The target is an SMI1/KNR4 family protein from Myroides.

Target sequence: MKYKFSKYKISNSVLYDIDVEDDDFYPITLLRFSYWTPQIIQQLIDGVLSTKDSDKEYKYQTEGDDLYIYSNDYGVQFFDLNTQKQDADLVLPHDTFIDFLKDFKAFVETNS

Starting minibinder sequence: SDRLPPSEIERRARRHLAESLEIAAAGQEEARTPEKRRAVADFRRTLAGLRRALEGGEAEAIAFSLSYSSHQLHVFFKRMNQ

Every structure and every effect on binding described here is a computer prediction, not a measurement.

## Mutant 1: position 73

Q: Leu73, in the binder's third helix, only grazes the target's Leu15. What happens on changing leucine 73 to tyrosine?

A: The modelled interaction gets much weaker, so the starting design remains the running best. The mutant cannot be placed on the target with confidence, which leaves no new contacts to inspect. The larger, more polar ring may not fit the available space.

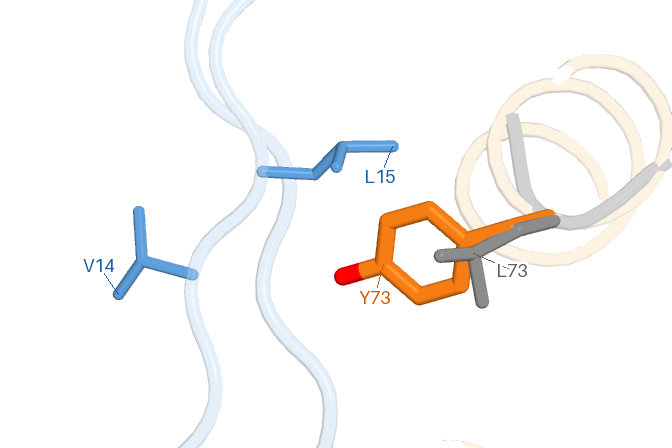
Leucine 73 to tyrosine, overlaid on the earlier pose, with the old side chain gray, the new one orange and the target's Val14 and Leu15 blue. These views use one predicted model apiece and draw its polar contacts as dashes; only those that persist from model to model count as bonds in the text.

## Mutant 2: position 78

Q: Lys78, also in the third helix, rests against the target's Tyr8 and forms a salt bridge with its Asp17. Does changing lysine 78 to arginine matter?

A: Predicted binding is about the same, and lysine stays. Arginine keeps the Tyr8 contact but lacks the salt bridge and lies near the target's similarly charged Arg32. Elsewhere, binder Leu66 meets target Glu63, while binder Asp2 stops packing against target Lys59. The bridge to Asp17 appears dispensable.

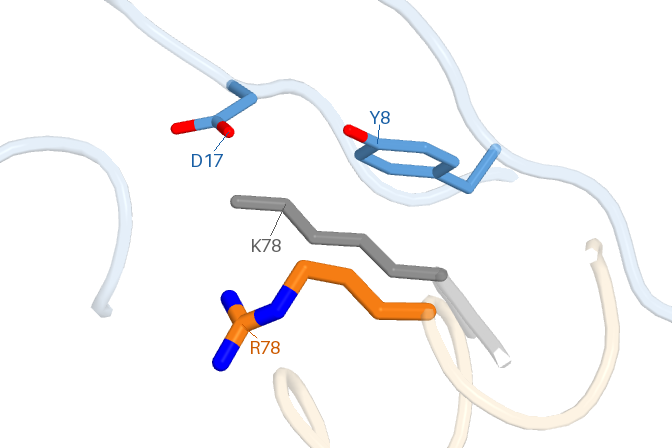
Lysine 78 to arginine, beside the target's Tyr8 and Asp17.

## Mutant 3: position 80

Q: Near the end of the third helix, Met80 lies against the target's Ile10. How does the design respond to changing methionine 80 to arginine?

A: It is far less likely to bind, by the model, and the mutation is dropped. No reliable complex emerges. Isoleucine offers nothing to pair with a charge, so arginine probably spoils a hydrophobic contact that suits methionine.

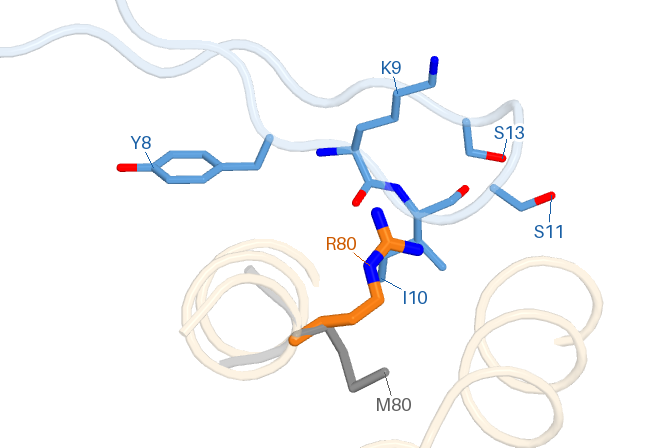
Methionine 80 to arginine, overlaid on the earlier pose near the target's Tyr8, Ile10 and Ser13.

## Mutant 4: position 12

Q: Arg12, in the binder's first helix, hydrogen-bonds to the backbone of the target's Thr62 and Glu63 and leans on the latter. What follows from changing arginine 12 to phenylalanine?

A: This mutant is expected to be a much weaker binder and is set aside. Its position on the target is uncertain. Phenylalanine's side chain cannot donate hydrogen bonds, which plausibly costs the first helix an anchor on this target loop.

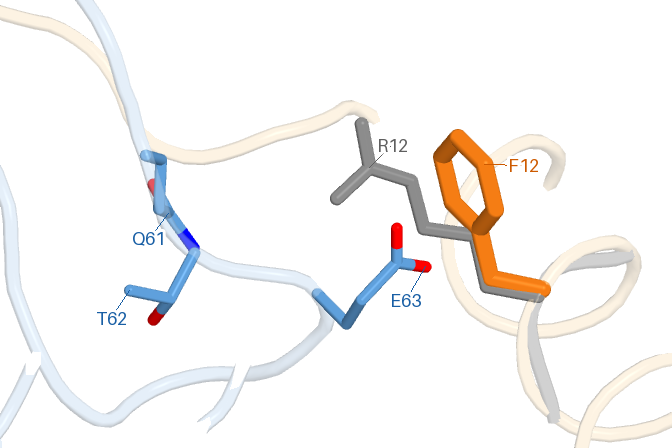
Arginine 12 to phenylalanine, overlaid on the earlier pose by the target's Gln61, Thr62 and Glu63.

## Mutant 5: position 76

Q: Phe76, in the third helix, is another partner of the target's Ile10. What does changing phenylalanine 76 to leucine do?

A: The modelled interaction gets stronger, and this mutant becomes the running best. Leucine still touches Ile10. The backbone of binder Leu4 gains a hydrogen bond to target Gln61, while binder Ser67 loses one to the backbone of target Asp65. A smaller hydrophobic side chain may settle more comfortably here, though the contacts do not clearly explain the gain.

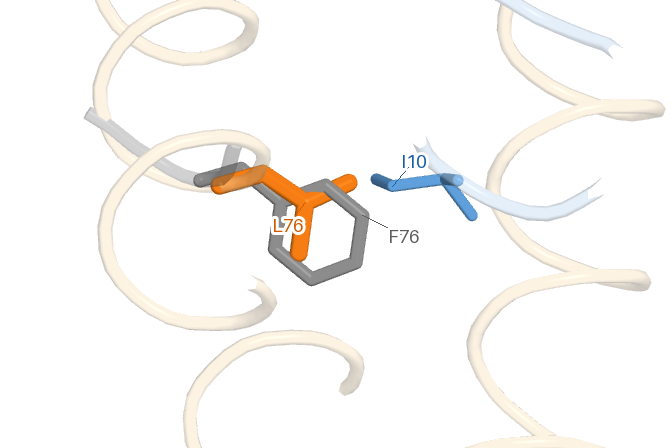
Phenylalanine 76 to leucine, next to the target's Ile10.

## Mutant 6: position 71

Q: His71, midway along the third helix, touches the target's Phe33 and hydrogen-bonds to its Asp66. What is the effect of changing histidine 71 to glutamate?

A: A weaker binder is expected, so histidine stays. Glutamate still reaches Phe33 but makes no bond to Asp66, and binder Arg12 loses its bond to the backbone of target Glu63. The likely cost is replacing a hydrogen-bond partner of Asp66 with a charge that repels it.

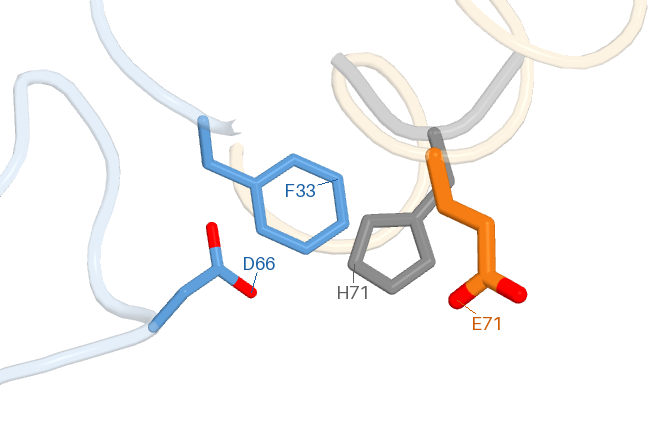
Histidine 71 to glutamate, with the target's Phe33 and Asp66.

## Mutant 7: position 15

Q: The binder's Arg15, in the first helix, forms a salt bridge with the target's Glu63. How does changing arginine 15 to leucine turn out?

A: By the model, the mutant is less likely to bind, and it is not kept. Leucine finds no lasting contact with the target. Being shorter and uncharged, it cannot replace the salt bridge, whose loss probably explains the decline.

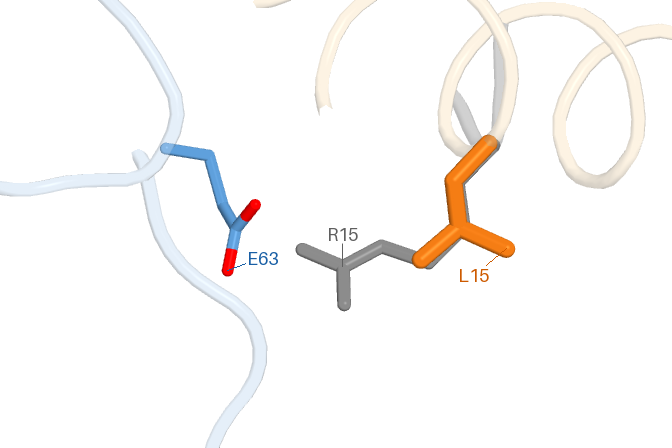
Arginine 15 to leucine, shown with the target's Glu63.

## Mutant 8: position 74

Q: His74, in the third helix, sits against the target's Leu15, Arg32 and Phe33 and hydrogen-bonds to the backbone of Arg32. What comes of changing histidine 74 to phenylalanine?

A: The mutant is expected to be a stronger binder and becomes the running best, carrying both Leu76 and Phe74. The new ring gives up the hydrogen bond but keeps those neighbours and adds the target's Tyr8 and Asp17. Broader packing on a largely hydrophobic patch seems to outweigh the lost bond.

Other contacts shift too. Binder Leu66 now touches target Asp65, and binder Ser67 hydrogen-bonds to target Asn82. Binder Arg12 lets go of target Glu63, and binder Lys78 loses its salt bridge with Asp17.

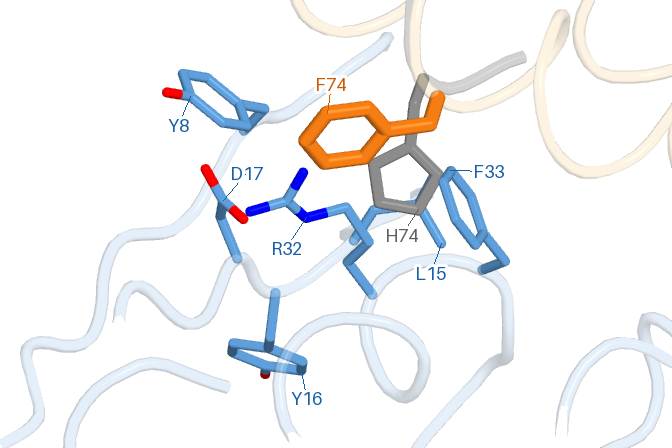
Histidine 74 to phenylalanine, among the target's Tyr8, Leu15, Asp17, Arg32 and Phe33.

## Mutant 9: position 71

Q: With Phe74 in the binder, His71 still touches the target's Phe33 and bonds to its Asp66. How does changing histidine 71 to glutamate fare in this setting?

A: Again the modelled interaction gets weaker, and the running best stands. The Phe33 contact survives and the Asp66 bond disappears. A new hydrogen bond between the backbones of binder Ser67 and target Gly64 apparently does not compensate. The repeat suggests that an acid is poorly suited to facing Asp66.

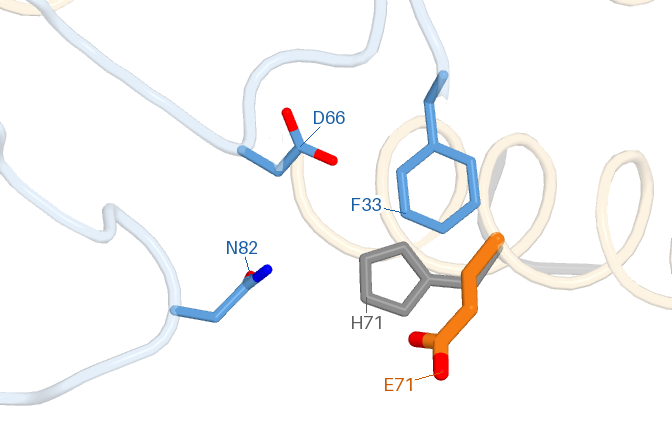
Histidine 71 to glutamate, with the target's Phe33, Asp66 and Asn82.

## Mutant 10: position 77

Q: Phe77, in the third helix, nestles among the target's strand residues Tyr8, Lys9, Ile10, Ser13, Val14 and Leu15. What happens on changing phenylalanine 77 to isoleucine?

A: Binding becomes far less likely, by the model, and phenylalanine is retained. No trustworthy bound arrangement is found. Isoleucine is also hydrophobic, but its short, branched shape probably cannot cover the surface that the flat ring spans.

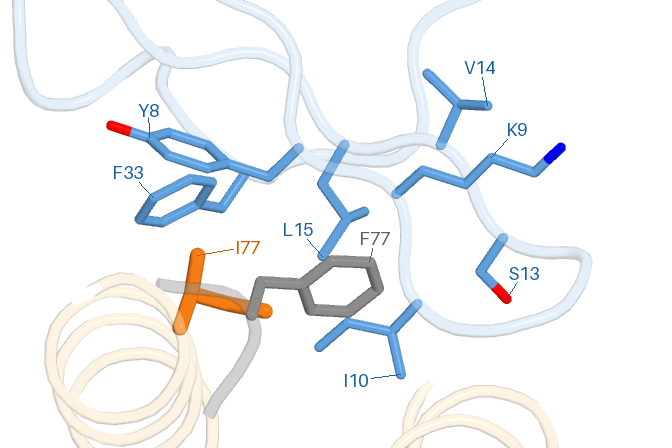
Phenylalanine 77 to isoleucine, overlaid on the earlier pose among the target's Tyr8, Ile10, Val14 and Leu15.

## Mutant 11: position 2

Q: Asp2, in the binder's opening loop, forms a salt bridge with the target's Lys59 and meets its Tyr68 through packing and a backbone hydrogen bond. What does changing aspartate 2 to proline do?

A: The modelled interaction is essentially unchanged, and the mutation is not adopted. Proline makes no consistent target contact, and binder Leu66 parts from target Asp65. The contacts of Asp2 seem to contribute little, perhaps because this end of the chain is mobile and exposed to water.

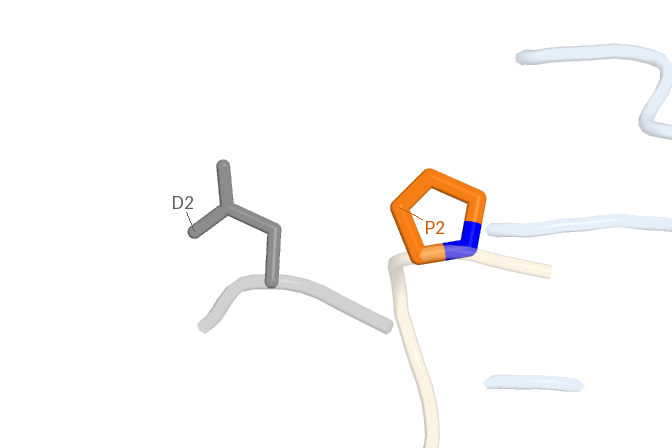
Aspartate 2 to proline, with the old binder overlaid on the new pose and no target residue near enough to draw.

## Mutant 12: position 69

Q: Ser69, in the third helix, has no stable contact with the target. Does changing serine 69 to alanine make a difference?

A: The mutant is expected to be a weaker binder, so serine stays. Alanine likewise makes no stable contact, and the only addition is packing between binder Asp2 and target Lys59. The contacts do not explain this result.

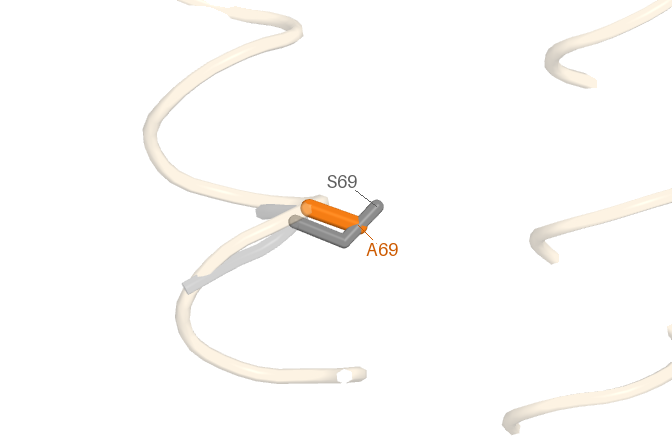
Serine 69 to alanine, with no target residue close enough to show.

## Mutant 13: position 28

Q: Gln28 lies in the first helix and makes no persistent target contact. What follows from changing glutamine 28 to glutamate?

A: By the model, the mutant is about as likely to bind, and the running best is unchanged. Glutamate does not engage the target either, and binder Leu66 loses touch with target Asp65. The added charge is presumably too far from the interface to matter.

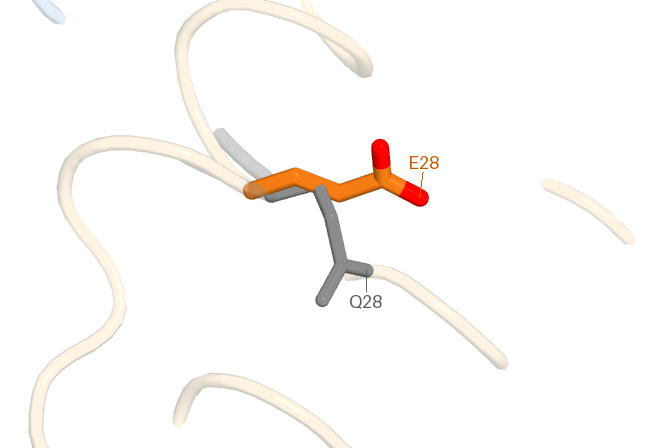
Glutamine 28 to glutamate, with no target residue near enough to appear.

## Mutant 14: position 27

Q: Gly27, in the first helix, just brushes the target's Ile10. How does the design respond to changing glycine 27 to leucine?

A: The modelled interaction gets far weaker, and glycine is kept. The model cannot settle on a placement for this mutant. Binder Ile23, Leu76, Phe77 and Met80 already surround Ile10, so there may be no room for another bulky side chain.

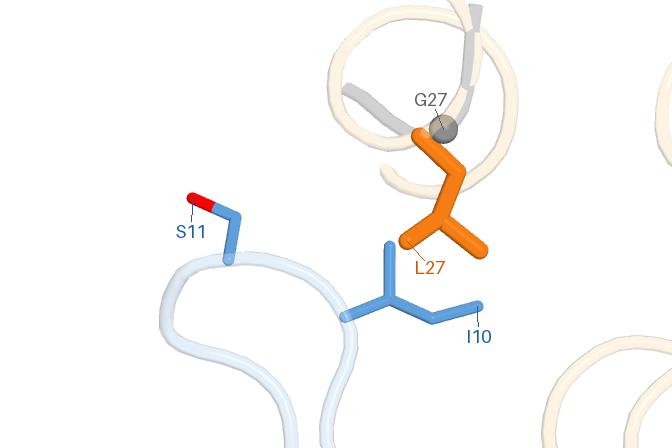
Glycine 27 to leucine, overlaid on the earlier pose beside the target's Ile10 and Ser11.

## Mutant 15: position 81

Q: Asn81, at the end of the third helix, touches the target's Tyr8 and hydrogen-bonds to the backbone of its Lys9. What is the effect of changing asparagine 81 to glutamine?

A: A much weaker binder is expected, and the mutation is discarded. There is no dependable structure of the complex to examine. Glutamine offers the same amide on a chain one carbon longer, which may carry it out of position for the backbone bond.

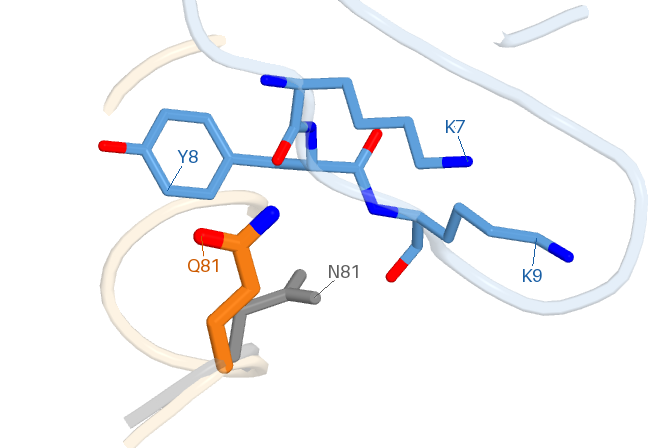
Asparagine 81 to glutamine, overlaid on the earlier pose by the target's Lys7, Tyr8 and Lys9.

## Mutant 16: position 30

Q: Glu30, in the first helix, rests on the target's loop residue Ser11 and hydrogen-bonds to its backbone. What comes of changing glutamate 30 to leucine?

A: The model makes this mutant much less likely to bind, so glutamate remains. No convincing docked arrangement appears. Leucine's side chain cannot accept a hydrogen bond, and hydrophobic bulk is probably a poor substitute against this polar loop.

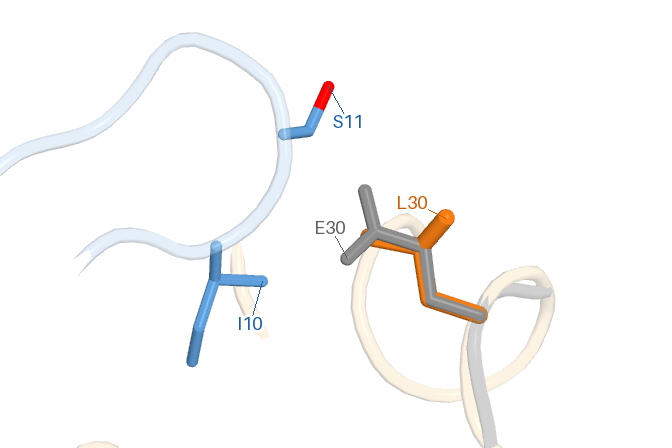
Glutamate 30 to leucine, overlaid on the earlier pose near the target's Ile10 and Ser11.

## Mutant 17: position 12

Q: In the running best, the first helix's Arg12 hydrogen-bonds to the backbone of the target's Gln61 and Thr62. How does changing arginine 12 to tryptophan turn out?

A: The modelled interaction gets much weaker, and arginine stays. The mutant cannot be positioned reliably. Tryptophan has a hydrogen-bond donor, but holds it in a rigid ring. Like phenylalanine, it probably cannot reproduce the way arginine's flexible chain brings several donors to the target's backbone.

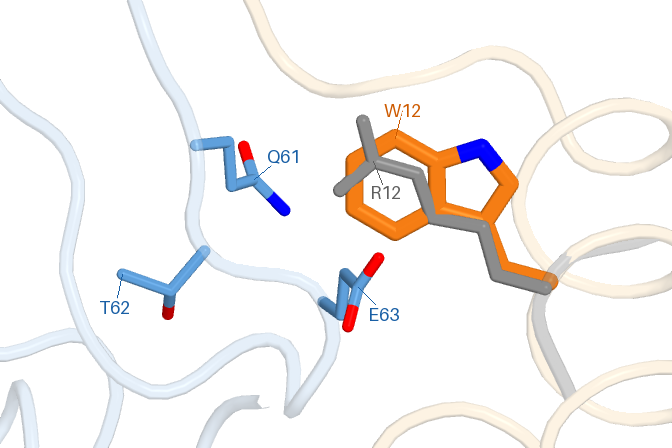
Arginine 12 to tryptophan, overlaid on the earlier pose by the target's Gln61, Thr62 and Glu63.

## What this target wants

The best design overall carries two mutations, phenylalanine 76 to leucine and histidine 74 to phenylalanine. It is expected to be a stronger binder than the starting design, and its interface is predicted with confidence.

Final sequence: SDRLPPSEIERRARRHLAESLEIAAAGQEEARTPEKRRAVADFRRTLAGLRRALEGGEAEAIAFSLSYSSHQLFVLFKRMNQ

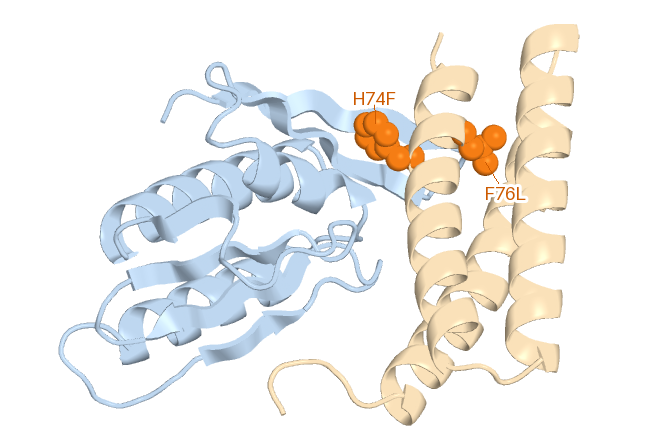
The whole final complex, with the target pale blue, the binder pale orange and the binder's Phe74 and Leu76 side chains as orange spheres.

The predictions favor a hydrophobic face on the binder's third helix, fitted to the target's Tyr8, Ile10, Leu15 and Phe33. Among the residues tried, that means phenylalanine at 74 and 77, leucine at 73 and 76, and methionine at 80, with glycine nearby at 27. Shape appears to matter site by site, since a smaller side chain helps at 76 and is very costly at 77.

Around that face, they favor specific polar partners. The binder's Arg12, Glu30 and Asn81 hydrogen-bond to the target's backbone, while its Arg15 and His71 pair with the target's acidic Glu63 and Asp66. Binder positions 2, 28 and 78 tolerate the mutations tried, so not every salt bridge in the model seems to carry weight.

The predictions argue most strongly against extra bulk at binder positions 27 and 73, arginine at 80, isoleucine at 77, aromatic rings at 12, leucine at 30 and a longer amide at 81. They also disfavor an acid at 71, losing the positive charge at 15 and, for reasons the contacts leave open, alanine at 69.